YoeB from Actinomycetes is an endoribonuclease, a member of a family of bacterial toxins that cut messenger RNA. The site considered here lies mostly in the first half of its chain, where a strand runs beside a pair of helices. The binder is an 89-residue miniprotein. All structures and changes in binding described here come from a computer model, and none has been measured.

Target sequence: MSLRIVFTPHAWQEYDTWLRHDTKMARRISKLIIDVQRDPHGTGLGKPELLKGPLAGWSSRRINDEHRLIYRVRGDNLEIAACHGHYEDK

Starting binder: SEDEEEIAFDFLELVALLKELRKTYEGDEEEFVDAAFEVLKEHVEEMNGGKKLSARFESMLRNFIKVMLAGMADDDDEDLDEEEEEEEQ

Predicted structure:
Amino acid sequence: MSLRIVFTPHAWQEYDTWLRHDTKMARRISKLIIDVQRDPHGTGLGKPELLKGPLAGWSSRRINDEHRLIYRVRGDNLEIAACHGHYEDK
Amino acid sequence: SEDEEEIAFDFLELVALLKELRKTYEGDEEEFVDAAFEVLKEHVEEMNGGKKLSARFESMLRNFIKVMLAGMADDDDEDLDEEEEEEEQ
């Protein structure tokens, strides 16, 4: 069974905004999420960035230069915390 | 708001269902989106214990279908990778 994707309410609003107003970006975000589902702990698939400090345990992937996907795996859940904006920790 | 329960999705499964439905559907895009929505909605509700989706989430799911449908055309699922691998000789 693949991971269950769970958006926080904040991330849901961001994702819905992308779906309504920028289908290209929405598609990229969706593909990134699917890539994590396929290989959530992939150590050989390049280098997902692990966040440090207070956000240890969360990961970041680039959507583009301005925006990041912030996520973590908890048991069978892939939790999505953000898909808009750039987190300064990286 | 107060009943913001997190809805779980399985994007891999939803996309796989979309791809299968697209193979056999012979309607315009709007008719396909409506048909696909009913199938995908049932899967999402089942994953969430039969919880009915709000109108807001249903709207998001329809938009997800439209966005992923456009991406299927861009992703080029035509067997190009197979051609590249075999034609090196």

At the start, the binder's F9 pairs backbone to backbone with the target's I5. In the binder's first helix, F11 sits among the target's I5, F7, Y15, S30, I33 and I34, while its third helix lies across the target's W12, Y15 and L19. Each candidate adds binder mutations to the incumbent, the best design so far.

The modeled complex suggests that D10L + A70Q + D75R greatly loosens binding. The model cannot place this candidate reliably. The binder's loop residue D10 had hydrogen-bonded to the target's S2 and Q37, which a leucine side chain cannot do. That is a plausible cause, since the other two positions had little or no contact.

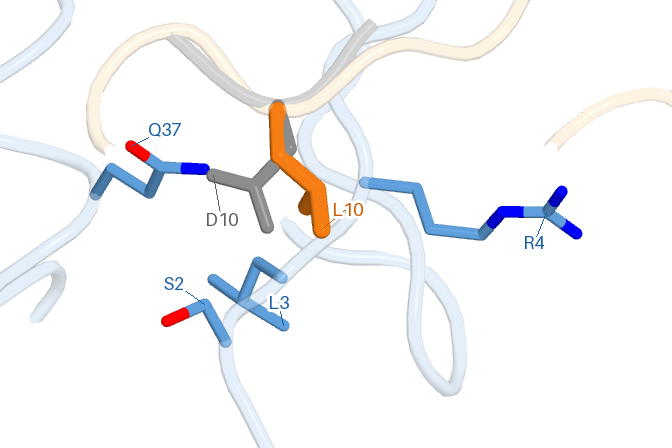
D10L near the target's S2 and Q37, with the old side chain gray, the new one orange and target residues blue. These views use one predicted model apiece and draw its polar contacts as dashes; a bond that most other predictions lack is treated as absent in the text.

For A8I + F9Y + M60Q, the predicted interface is far worse than the incumbent's. On the binder's strand, I8 still meets the target's R4, but Y9 loses side-chain packing on the target's I5 and W12. In the third helix, Q60 hydrogen-bonds to the target's W12 but leaves L19. Both swaps may bring too much polarity to greasy surfaces.

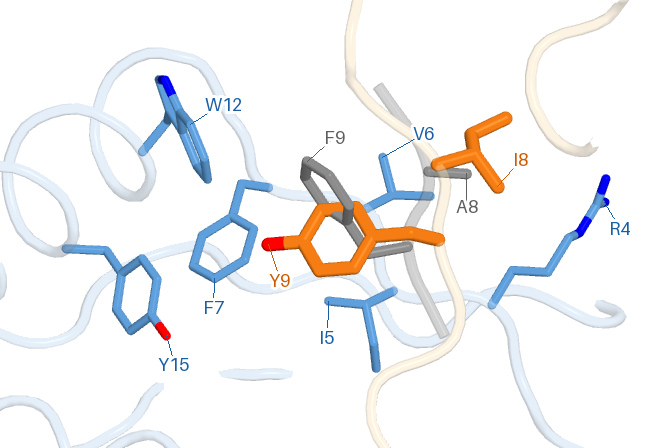
F9Y and A8I beside the target's R4, I5, F7 and W12.

With I7V + L12I + F64K, the binder likely ranks alongside the incumbent, which stays. V7 remains marginal, and I12 keeps its backbone bond to the target's Q37 while losing R38. In the third helix, K64 trades packing on the target's Y15 for hydrogen bonds to Y15 and S30, which may offset nearby packing losses.

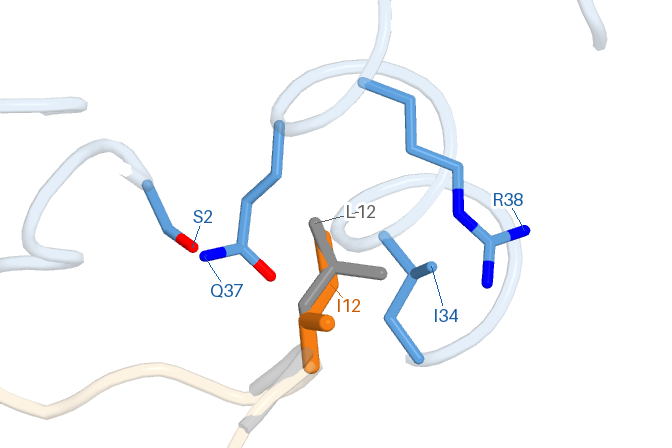
L12I with the target's I34, Q37 and R38.

Grafting F9L + F11L + N48A onto the incumbent loosens its predicted grip. L11 no longer reaches the target's F7, Y15 or S30 and loses its backbone bond to Q37. L9 gives up packing on the target's I5 and W12, while position 48 hardly touched anyway. Leucine seems too small to replace the ring at 11.

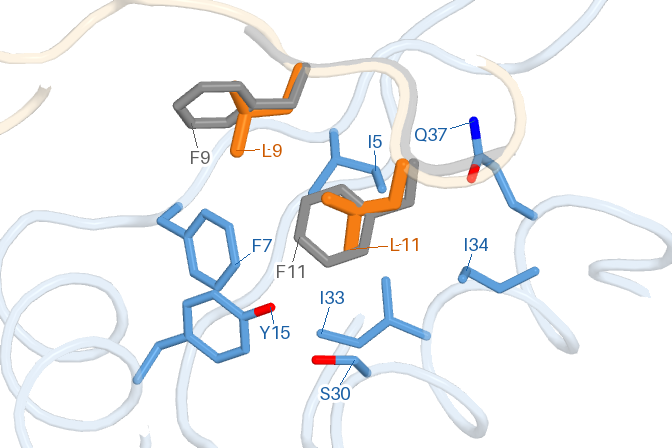
F11L and F9L among the target's I5, F7, Y15 and I34.

In the model, E6F + F9L + F64D weakens binding sharply. No dependable pose emerges. F9L still allowed one in the previous candidate, so suspicion falls on the new ring by the target's V6 or on D64, whose short, charged side chain would be costly to bury against the target's Y15 and L19.

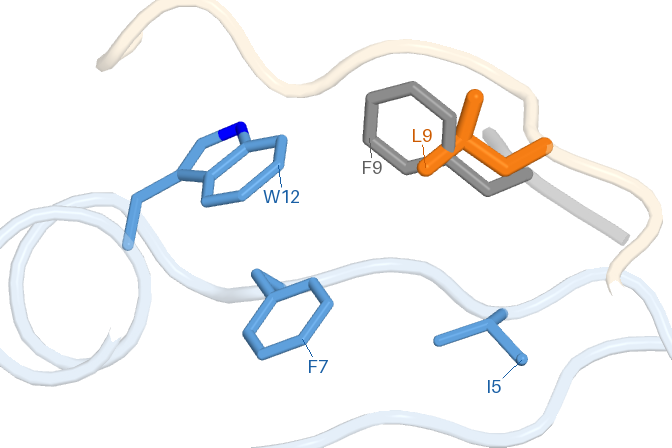
F9L, laid onto the earlier design's pose, near the target's I5, F7 and W12.

The interface computed for E6I + D10Q + F64W is much poorer. I6 spreads along the target from V6 to P9, and W64 adds a hydrogen bond to the target's Y15. But Q10 abandons the target's S2 and Q37 for R4, and the binder's F11 loses its own Q37 bond. Extra contacts apparently cannot replace that polar network.

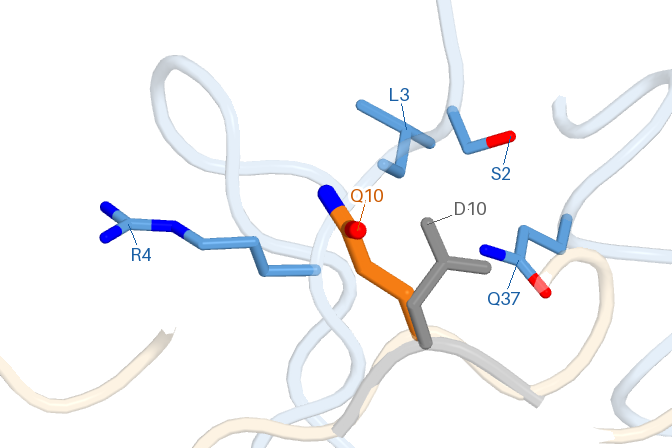
D10Q with the target's S2, R4 and Q37.

F57M + M60L + E86A likely ranks above the incumbent and takes its place. In the third helix, M57 keeps the contact with the target's W12, while L60 packs on W12 and L19 and picks up Y15 in place of D16. Branched leucine may fit this hydrophobic patch more snugly. Position 86, in the tail, has no steady contact either way.

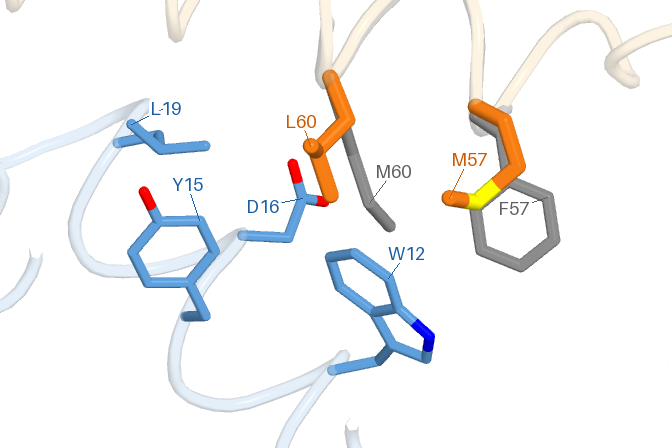
M60L and F57M against the target's W12, Y15, D16 and L19.

Adding F9M + L12I + L80W improves the predicted grip, and all three carry forward. M9 preserves the strand pairing and the contact with the target's W12, and I12 keeps the target's Q37 and R38 but drops I34. The tail's L80 had no steady partner, whereas W80 packs on the target's R28, L32 and L45. That new patch is a tempting explanation, but its effect is not isolated here.

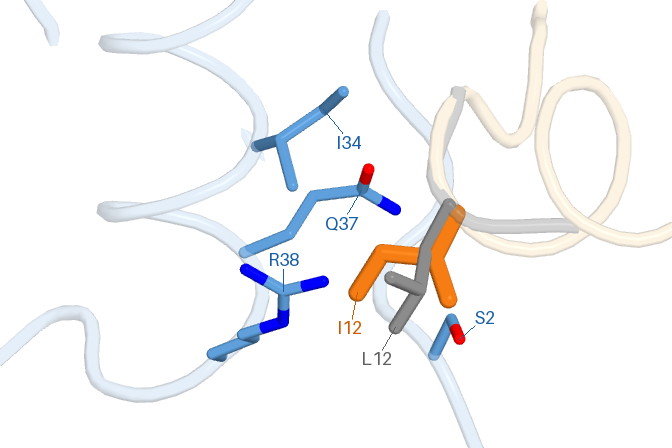
L12I beside the target's I34, Q37 and R38.

The modeled complex suggests that I7R + L60M + D77K loosens binding. R7 gains packing on the target's W12, but M60 loses the target's Y15 and D16, consistent with leucine fitting better. Reversing the charge at 77 in the binder's tail also removes a salt bridge to the target's K31.

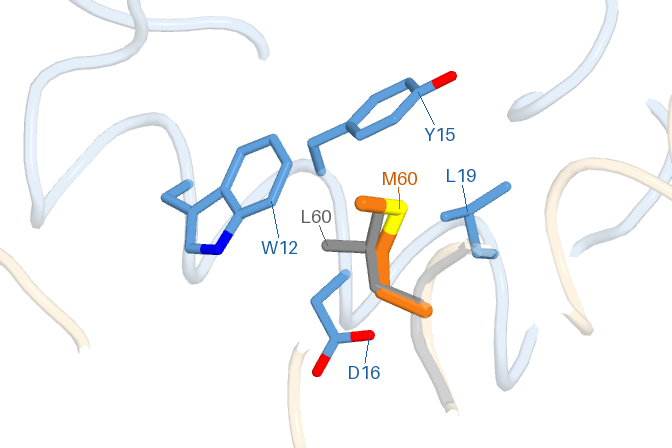
L60M with the target's W12, Y15, D16 and L19.

For D10E + F11V + D79W, the predicted interface is far worse. The model finds no convincing placement. Valine would leave much of F11's pocket empty, and glutamate's extra carbon could misalign the hydrogen bond to the target's Q37. Position 79 had no steady contact to lose.

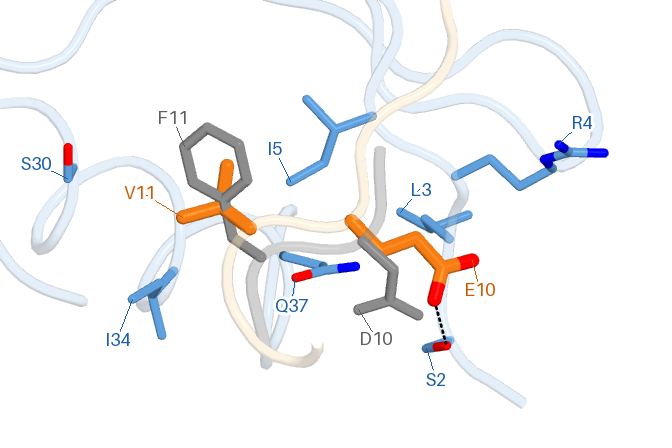
F11V and D10E near the target's S2, I5, I34 and Q37.

With I7A + A8V + E83K, the binder likely ranks below the incumbent. V8 adds the target's V6 to its contact with R4, but the small A7 only grazes the target's I5. Although K83 has no steady partner, the neighboring E84 loses a salt bridge to the target's R62. A thinner strand or a less acidic tail could be responsible.

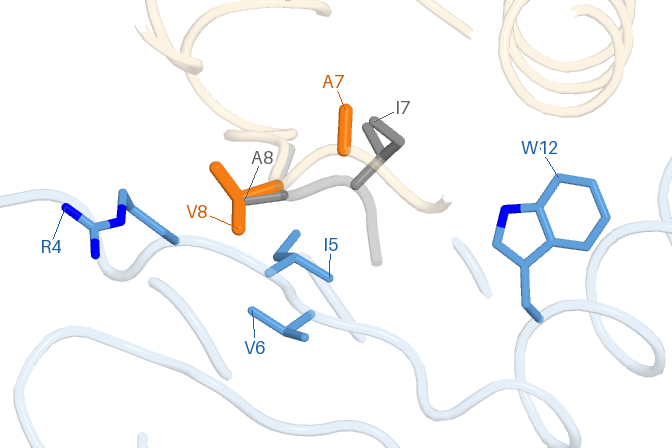
A8V and I7A along the target's R4, I5, V6 and W12.

Grafting on L60K + N63W + V67W greatly weakens the predicted grip. No reliable pose remains. All three third-helix positions had packed on the target's L19, so a charge and two bulky rings probably keep the helix from lying flat.

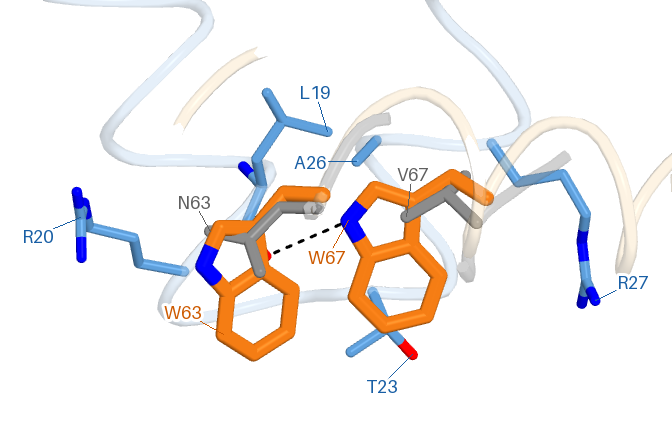
V67W and N63W by the target's L19, T23, A26 and R27.

In the model, I7L + A8V + F64L tightens binding, making this the new incumbent. I7 had only brushed the target, but L7 forms a backbone hydrogen bond with the target's F7 and packs on W12. V8 again covers the target's R4 and V6, and L64 settles on the target's Y15, which F64 was by now only skimming. Since A8V also appeared in a losing candidate, the extended strand pairing and the fit at 64 are likelier explanations.

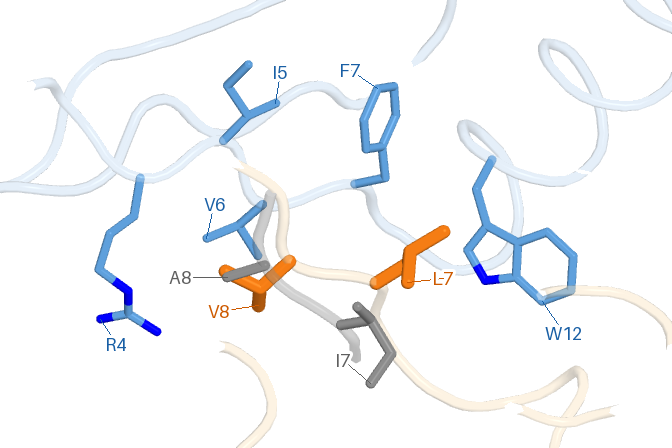
A8V and I7L along the target's R4, V6, F7 and W12.

The interface computed for L64V + W80D + E84M is about equal to the incumbent's, which is retained. V64 packs on the target's Y15 and adds L19, while M84 finds no steady partner. D80 loses all of the tryptophan's contacts. Either that tail patch contributes less than it appears to, or the other mutations compensate.

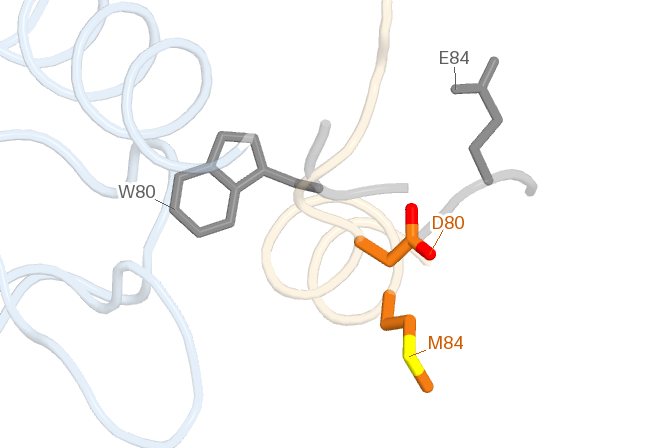
W80D and E84M, with the old binder laid onto the new pose and no target residue close enough to draw.

E6P + L60R + W80F likely ranks far below the incumbent. R60 makes a salt bridge with the target's D16 but leaves L19, and F80 keeps only the target's R28. P6 still touches the target's V6, yet the backbone bonds from the binder's D3, E5 and L7 vanish. Proline may distort this stretch, compounding the loss of leucine at 60.

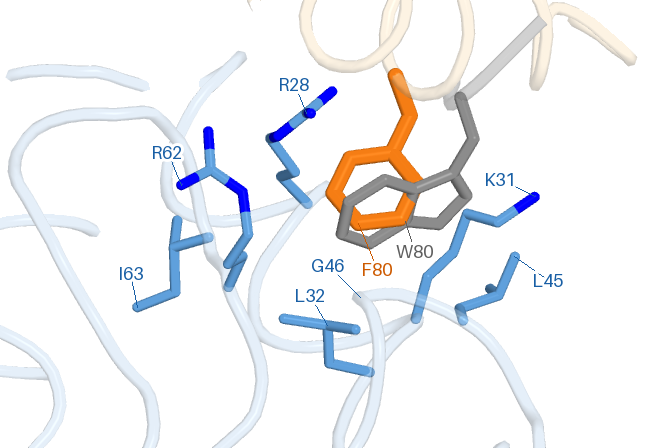
W80F near the target's R28, K31, L32 and L45.

Adding L7I + D10T + L64M severely loosens the predicted grip. The pose becomes too uncertain to read. Isoleucine at 7 had earlier lacked the backbone bond to the target's F7, and threonine may not reproduce aspartate's bonds to the target's S2 and Q37. The part played by M64 is unclear.

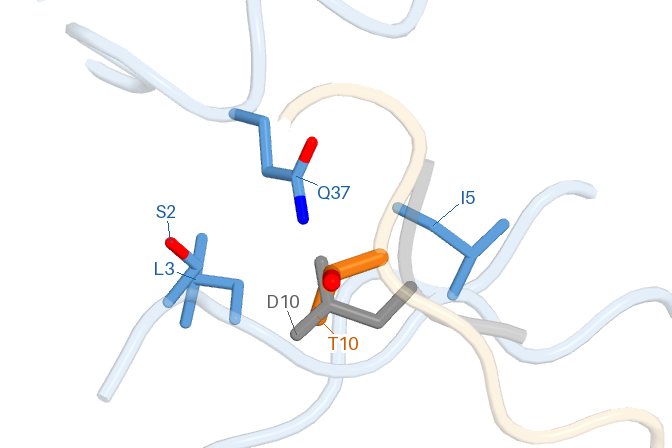
D10T with the target's S2, I5 and Q37.

The modeled complex suggests that E5Y + E84D + E88L weakens binding. The binder's E5 had a backbone bond to the target's W12, whereas Y5 merely brushes the target's F7, T8 and P9. The binder's D3 and L7 lose their backbone bonds too. D84 and L88 make only glancing contact, so a displaced N-terminal stretch seems the likelier cause.

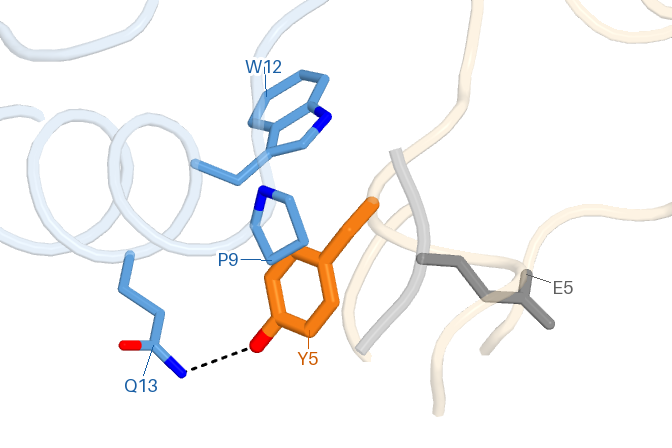
E5Y beside the target's P9, W12 and Q13.

The best design overall carries I7L + A8V + F9M + L12I + F57M + M60L + F64L + L80W + E86A. It is predicted to bind far better than the start, with a confidently modeled interface.

Final binder: SEDEEELVMDFIELVALLKELRKTYEGDEEEFVDAAFEVLKEHVEEMNGGKKLSARMESLLRNLIKVMLAGMADDDDEDWDEEEEAEEQ

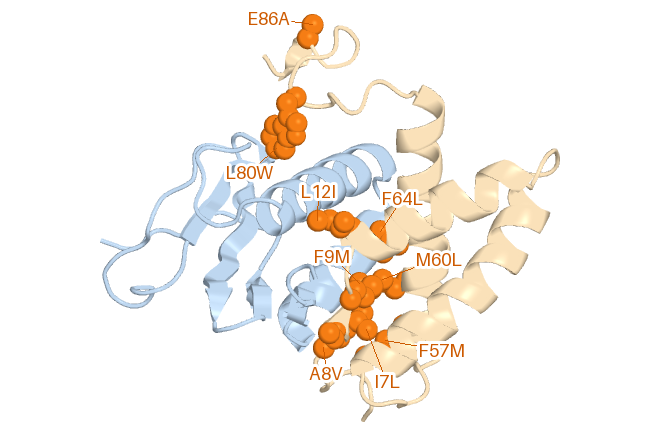
The whole final complex, with the target pale blue, the binder pale orange and side chains that differ from the start as orange spheres.

Because mutations came in groups, the lessons for single positions are inferences. The predictions favor a binder strand that pairs with the target's I5 and F7, with leucine at 7, valine at 8 and methionine at 9. They favor D10 for hydrogen bonds to the target's S2 and Q37, and F11 to fill the hydrophobic pocket alongside. Every candidate that changed either fared worse. Position 12 accepts leucine or isoleucine.

On the third helix, the predictions favor moderate hydrophobic side chains over the target's W12, Y15 and L19: methionine at 57, leucine at 60 and valine at 67, with more latitude at 64. Acidic binder residues such as D74 and D76 complement the target's R27, while W80 may be optional. Avoid polar or charged residues at 60, bulky rings at 63 and 67 together, and changes at 5 and 6 that could unsettle the neighboring backbone bonds.